Side-chain variants of a minibinder directed at ActR

The target is the response regulatory domain of the acid tolerance regulatory protein ActR from Sinorhizobium medicae.

Target sequence: SLLIVDDDTAFLRRLARAMEARGFAVEIAESVAEGIAKAKTRPPKHAVIDLRLGDGSGLDVIEAIRGRRDDTRMIVLTGYGNIATAVNAVKLGALDYLAKPADADDILAALIQRP

Starting minibinder sequence: SSENKRRELRILMRIFFRFKKRFRKALDDDDDDDDMSDEELREMGEGLKILKEVLEELIEEMRR

Folding the sequences together gives this model.
């Protein structure tokens, strides 16, 4: 399963479709609150999380996921202004930090091809 | 742990150089790249400085 959290609805829907085509069972969330709720209900195996969301920081979603399971493969997908927060995300277990725009192949590679 | 520090170093180095390359391109091009404001550029520069300091600390710790 894959949880994608991003407040850009058009991008979110497009990425979700692309990742479904690549074999993921995708859930989406448009906010920190929705992301946390879905992480608690069904802790995902994979996550793609935007750090700047309309109702706060995606770090809270990352923490919620880690509170439920420690083997989730997580990447951050966000804009350029959030680089300093990448340190915290990596310490919480994120595998990579990619800038928007990123395509589904780049995201797939970040989720599955780590040493 | 040493393993965790190596993981953090590897990932943060990748992030650092990926965004440093983008930052230098934004500063060197005369035409506007269409998605980066002056404030975003300033924030990226500050973030890269912080990230560089973290990387330097990690490298120093691993050499001791």

All structures and binding outcomes described here are computational predictions, and none has been tested by experiment.

The first variant carries F19L, in helix 1 of the binder, where Phe19 packs against target residues Tyr80, Ile83, Tyr97 and Ala99. The mutation is predicted to stabilize the complex, and the variant replaces the starting design as the reference. Leu19 gives up Ala99 but keeps the other partners, while binder Glu40 and Glu43 gain contact with Tyr80 and binder Leu51 with Ile83. The smaller side chain may allow helix 2 to settle closer to the target.

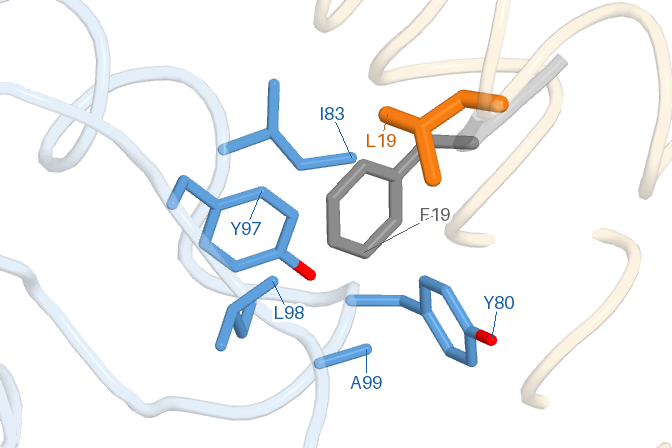
F19L beside target Tyr80, Ile83, Tyr97, Leu98 and Ala99, with the old side chain in gray, the new one in orange and target residues in blue. These views use one predicted model apiece and draw its polar contacts as dashes; the text counts only contacts that most of the models share.

In helix 2, E40Y replaces a glutamate that rests against target Tyr80. Predicted affinity falls, and Glu40 is retained. Tyr40 still touches Tyr80 and binder Ile50 gains target Ile83, but binder Leu19 loses Ile83 and Tyr97, and binder Met36 loses Tyr80. An uncharged, more hydrophobic residue here may disturb the way the neighboring side chains meet the target.

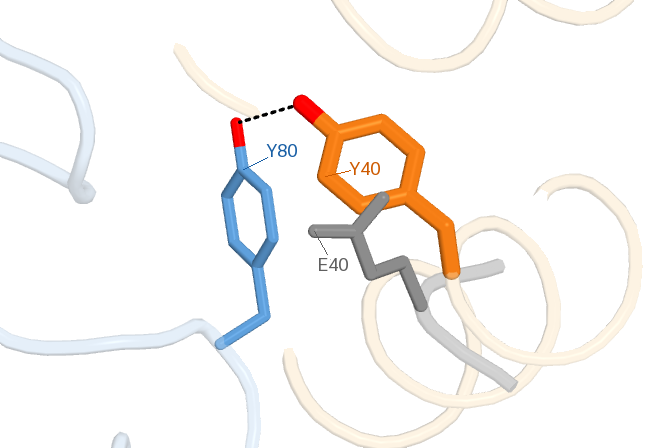
E40Y next to target Tyr80.

M44S shortens another helix 2 residue that lies against target Tyr80. The variant scores level with the reference and is not adopted. Ser44 only grazes the ring, and binder Leu19 loses contact with target Tyr97. The methionine apparently contributes little overall, perhaps because the cost of ordering its flexible chain offsets its packing.

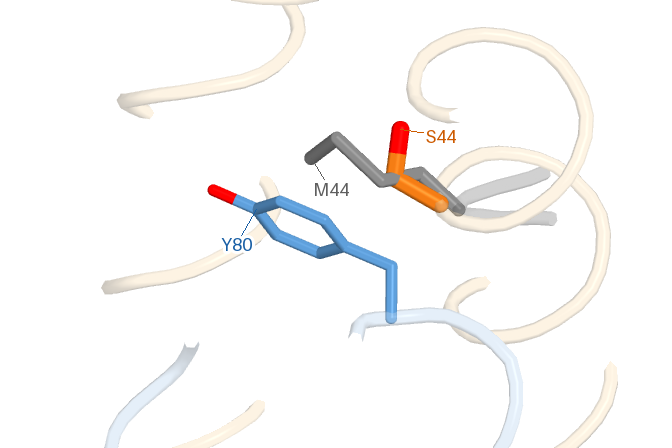
M44S next to target Tyr80.

Binder Ile11, in helix 1, contacts target Val90 and Leu95, and I11L exchanges it for its isomer. This variant is expected to be a weaker binder, so isoleucine stays. Leu11 touches the same residues, which leaves the loss unexplained by the contacts. Isoleucine branches at the beta carbon and leucine one carbon further out, and the site may prefer bulk close to the backbone.

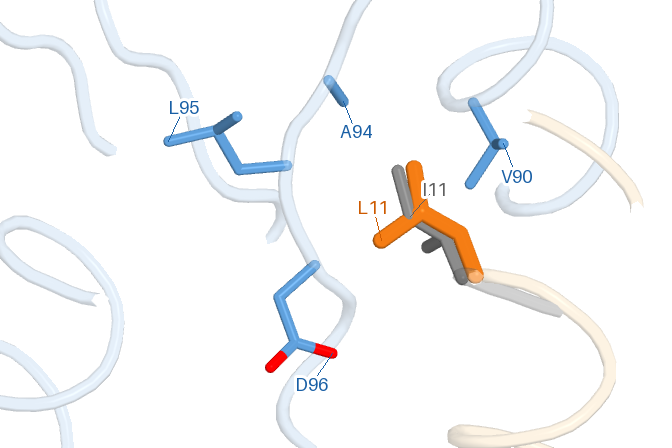
I11L with target Val90, Ala94, Leu95 and Asp96.

E43N places a shorter, neutral side chain in helix 2, where Glu43 lies against target Tyr80 and Gly81. Predicted binding is essentially unchanged, and the reference stands. Asn43 preserves both contacts, suggesting that they do not depend on a negative charge. A hydrogen bond also appears between binder Arg10 and the backbone of target Pro115, without evident benefit.

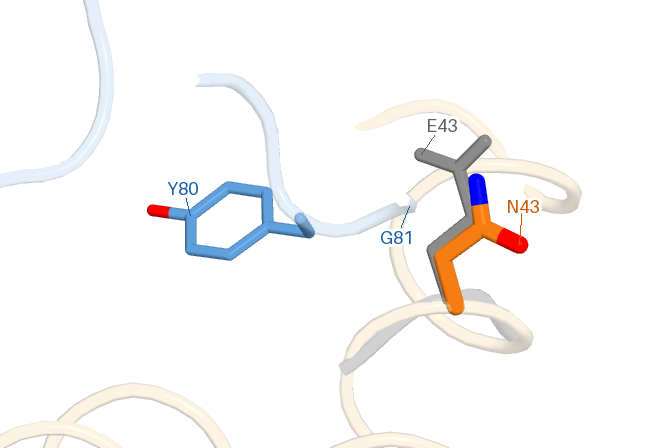
E43N with target Tyr80 and Gly81.

M44L returns to the binder methionine that leans on target Tyr80. The variant scores above the reference and takes its place, so F19L+M44L is carried forward. Leu44 packs against the same tyrosine, and the contacts alone do not account for the gain. Leucine favors helices and has fewer conformations than methionine, so it may supply the nonpolar surface that serine lacks at a smaller cost in flexibility.

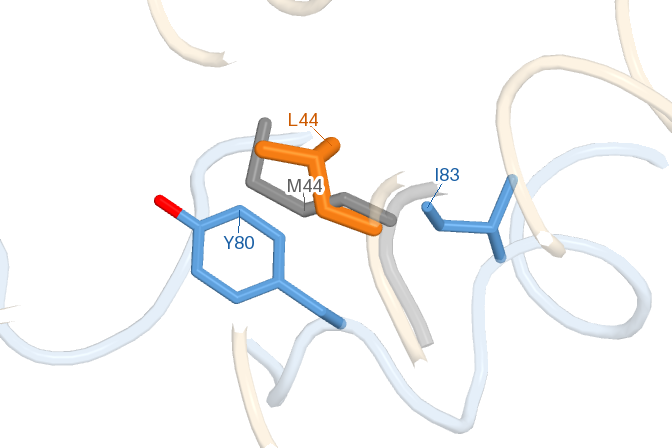
M44L with target Tyr80 and Ile83.

E43Q removes the charge of binder Glu43 while keeping its length, again beside target Tyr80 and Gly81. Predicted affinity holds steady, and the mutation is set aside. Gln43 maintains both contacts. Together with the asparagine variant, this suggests that the position accepts polar side chains of differing length and charge.

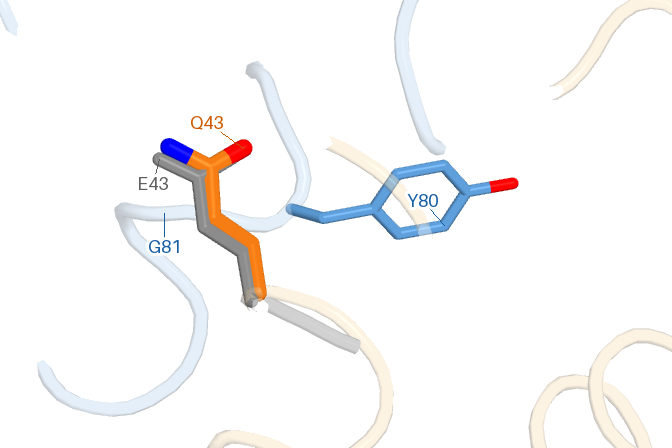
E43Q with target Tyr80 and Gly81.

Arg14, in helix 1 of the binder, forms a hydrogen bond to target Gln113 in the reference, and R14N substitutes a much shorter residue. The modelled stability of the complex hardly moves, and arginine is kept. Asn14 has no persistent partner on the target, and binder Ile15 loses contact with target Asp96. The hydrogen bond is probably worth little, as is common when water can satisfy the same polar groups.

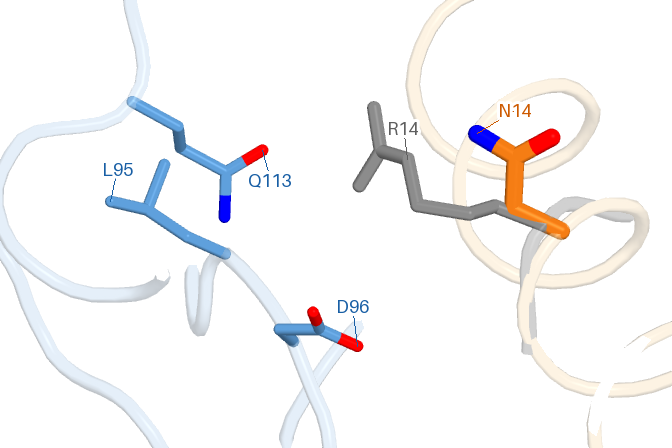
R14N with target Leu95, Asp96 and Gln113.

L12I alters the branching of a helix 1 residue that sits against target Val87 and Val90. The variant is expected to bind about as well as the reference and is not carried forward. Ile12 retains only Val90, while binder Ile15 loses target Asp96 and binder Leu19 loses target Tyr80. The contacts do not show why these losses are tolerated, although the position does remain hydrophobic.

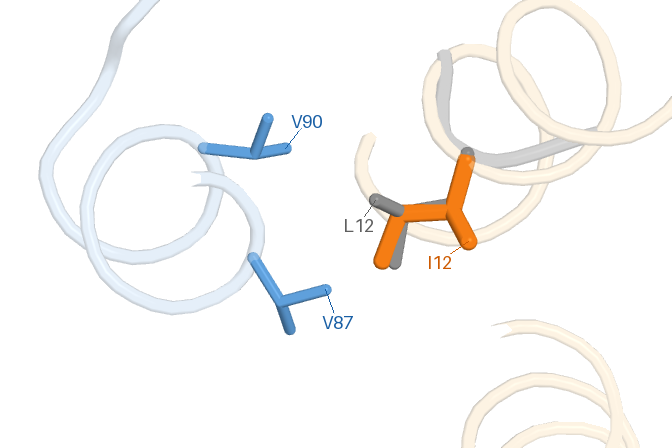
L12I with target Val87 and Val90.

One turn further along, I15V trims a carbon from the binder isoleucine touching target Asp96 and Tyr97. There is no appreciable shift in predicted binding, and the reference is unchanged. Val15 keeps Tyr97 but no longer reaches Asp96. A nonpolar side chain gains little from brushing an aspartate, so the aromatic contact is likely the more useful one.

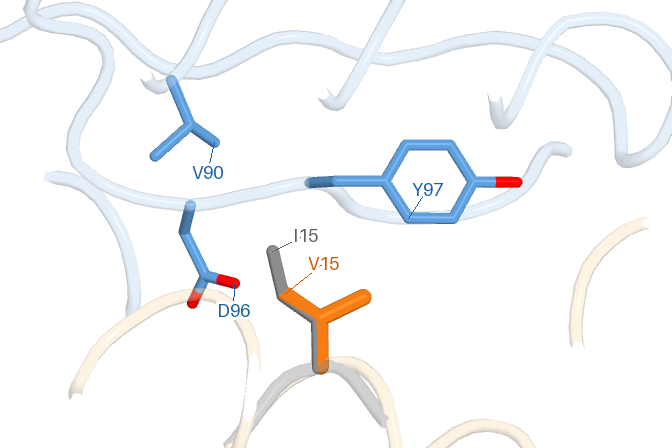
I15V with target Val90, Asp96 and Tyr97.

G47A adds a methyl group within helix 2, where Gly47 makes only marginal contact with target Ile83. Predicted affinity rises, and F19L+M44L+G47A becomes the reference. Ala47 packs against both Tyr80 and Ile83. Binder Ile50 moves from target Ala84 to Ile83, while binder Leu19 loses Ile83 and binder Ile15 loses target Asp96. The methyl group plausibly fills a small gap at the interface, and alanine also supports a helix better than glycine does.

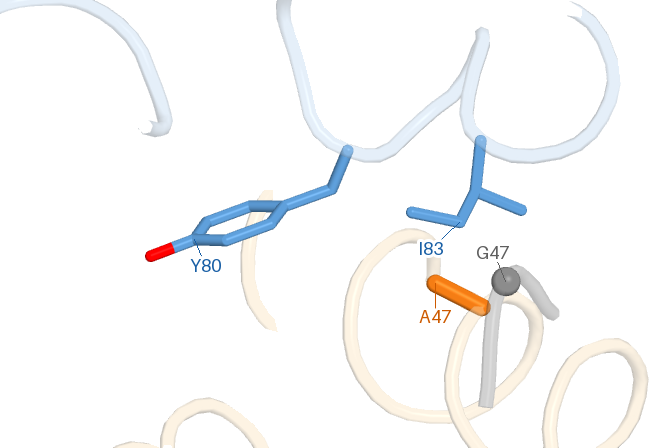
G47A with target Tyr80 and Ile83.

K21R exchanges one basic residue for another in helix 1, at a position with no lasting contact with the target. The variant scores on a par with the reference, which keeps its lysine. Arg21 finds no stable partner either. With the charge conserved and the side chain away from the interface, there is presumably little for the mutation to affect.

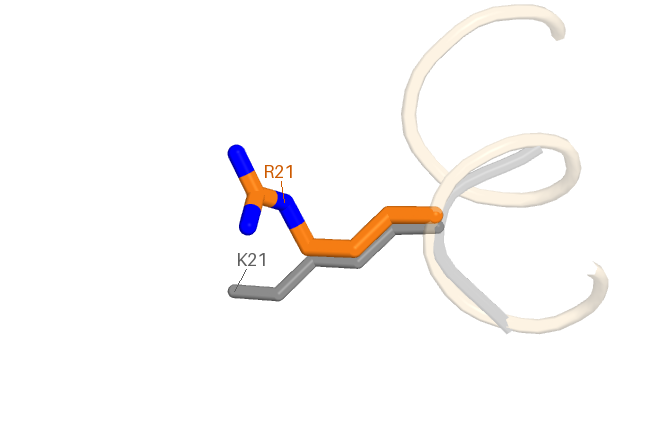
K21R, with no target residue near enough to be drawn.

I11V reduces the size of binder Ile11, which still contacts target Val90 and Leu95. Predicted binding is neither stronger nor weaker, and Ile11 remains. Val11 holds Val90 but falls short of Leu95. Since leucine keeps both contacts yet scores below its reference, the beta branch shared by valine and isoleucine may matter more than reach.

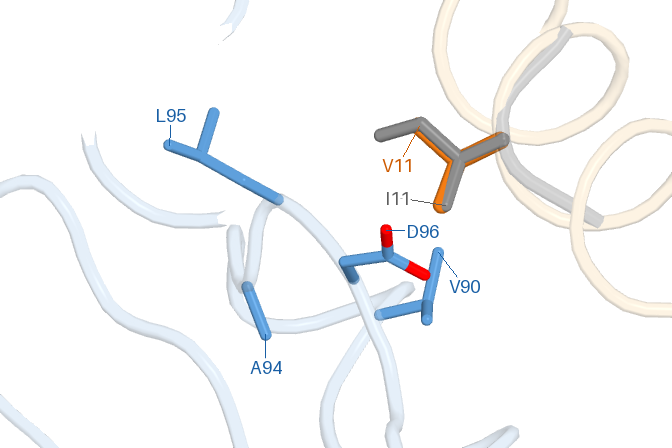
I11V with target Val90, Ala94, Leu95 and Asp96.

L51G removes the side chain of a helix 2 leucine that packs against target Ile83. The mutation is predicted to destabilize the complex severely and is discarded. No reliable binding arrangement is obtained, so new contacts cannot be assigned. Glycine probably leaves a hydrophobic cavity and loosens the helix at the same time, and this variant cannot separate the two effects.

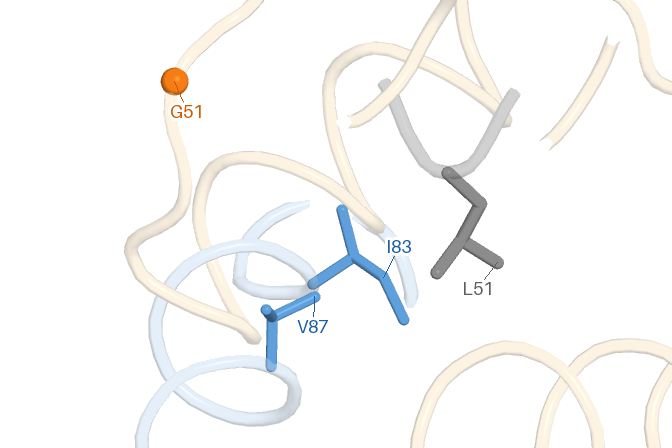
L51G, superposed on the pose of the reference, with target Ile83 and Val87.

L44F introduces an aromatic ring in place of binder Leu44, which rests on target Tyr80. Predicted binding is much weaker, and leucine is retained. Phe44 still contacts Tyr80, but binder Leu19 no longer does. That loss also occurs harmlessly with L12I, so it is unlikely to be the whole explanation. Given that serine and methionine are tolerated and leucine is favored, the rigid ring is probably too bulky for this space.

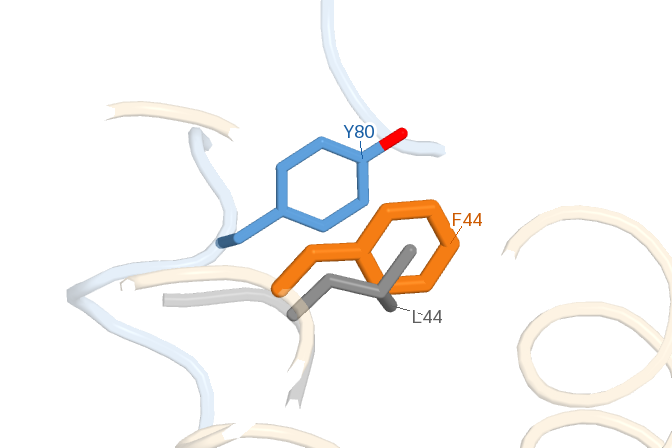
L44F next to target Tyr80.

Glu8, in helix 1 of the binder, packs against target Lys91 and forms a salt bridge with it; E8V makes this position nonpolar. The variant is expected to be a binder of similar strength and is not adopted. Val8 touches target Val90 and Lys91 but cannot form the ion pair, and the salt bridge from binder Arg14 to target Asp96 also disappears. New hydrophobic contact may compensate, or these ion pairs may contribute little to begin with.

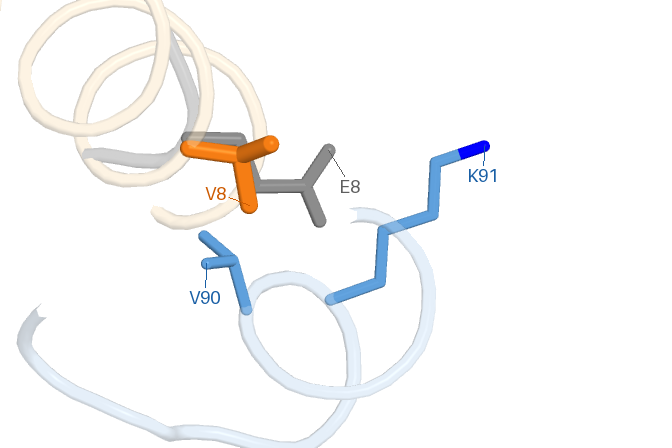
E8V with target Val90 and Lys91.

E40L puts an aliphatic side chain at binder Glu40, which in the present reference only skims target Tyr80. Predicted affinity falls sharply, and the mutation is rejected. The variant cannot be placed on the target with confidence, and so slight an original contact does not explain the result. Because tyrosine is also unfavorable here, the glutamate may act through its charge or polarity, perhaps by supporting the start of helix 2 after the acidic loop.

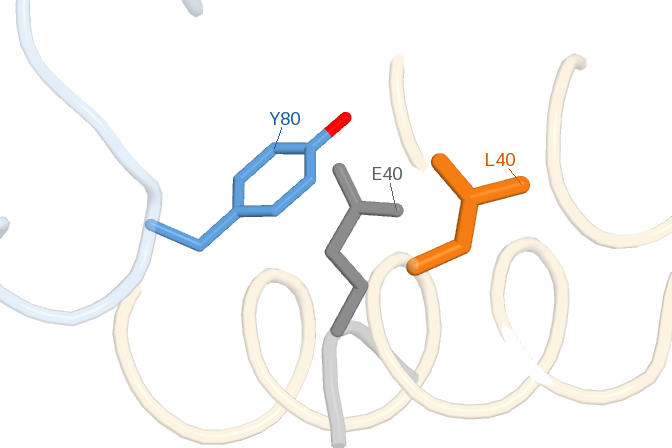
E40L, superposed on the pose of the reference, with target Tyr80.

The best design overall is therefore F19L+M44L+G47A. It scores far above the starting design, and its interface is predicted with confidence.

Final minibinder sequence: SSENKRRELRILMRIFFRLKKRFRKALDDDDDDDDMSDEELRELGEALKILKEVLEELIEEMRR

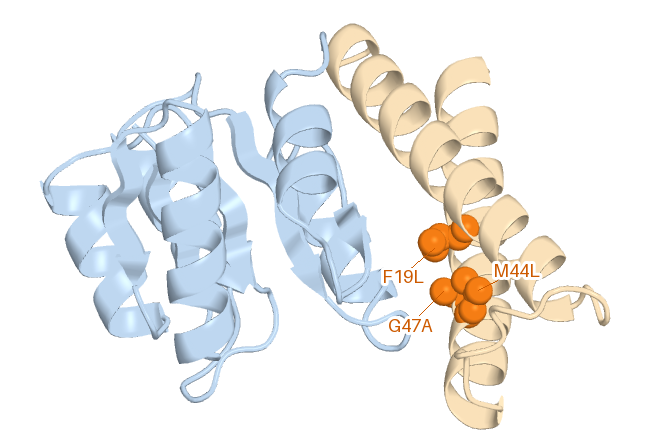
The final complex, with the target in pale blue, the binder in pale orange and the side chains that differ from the starting design as orange spheres.

Taken together, the predictions favor compact aliphatic side chains around target Tyr80 and Ile83. Binder Leu19 spans Tyr80 and Tyr97, Leu44 rests on Tyr80, Ala47 meets Tyr80 and Ile83, and Ile50 and Leu51 cover Ile83. Fit appears to matter more than size, since leucine is preferred to phenylalanine at both 19 and 44, while glycine does worse than alanine at 47 and far worse than leucine at 51.

Along helix 1, binder positions 11, 12 and 15 present hydrophobic side chains to target Val87, Val90, Leu95 and Tyr97. Position 11 favors a beta-branched residue, whereas 12 accepts leucine or isoleucine and 15 accepts isoleucine or valine. Binder Arg7 hydrogen bonds to the backbone of target Val90 and Ala94, and binder Arg18 engages target Asp96 and the backbone of Tyr97, but neither arginine is varied, so their importance is untested. The substitutions tried at binder positions 8, 14, 21 and 43 make little predicted difference.

The predictions thus favor keeping close nonpolar packing on both helices and a glutamate at binder position 40. They argue against leucine at 11, tyrosine or leucine at 40, phenylalanine at 44 and removal of the side chain at 51.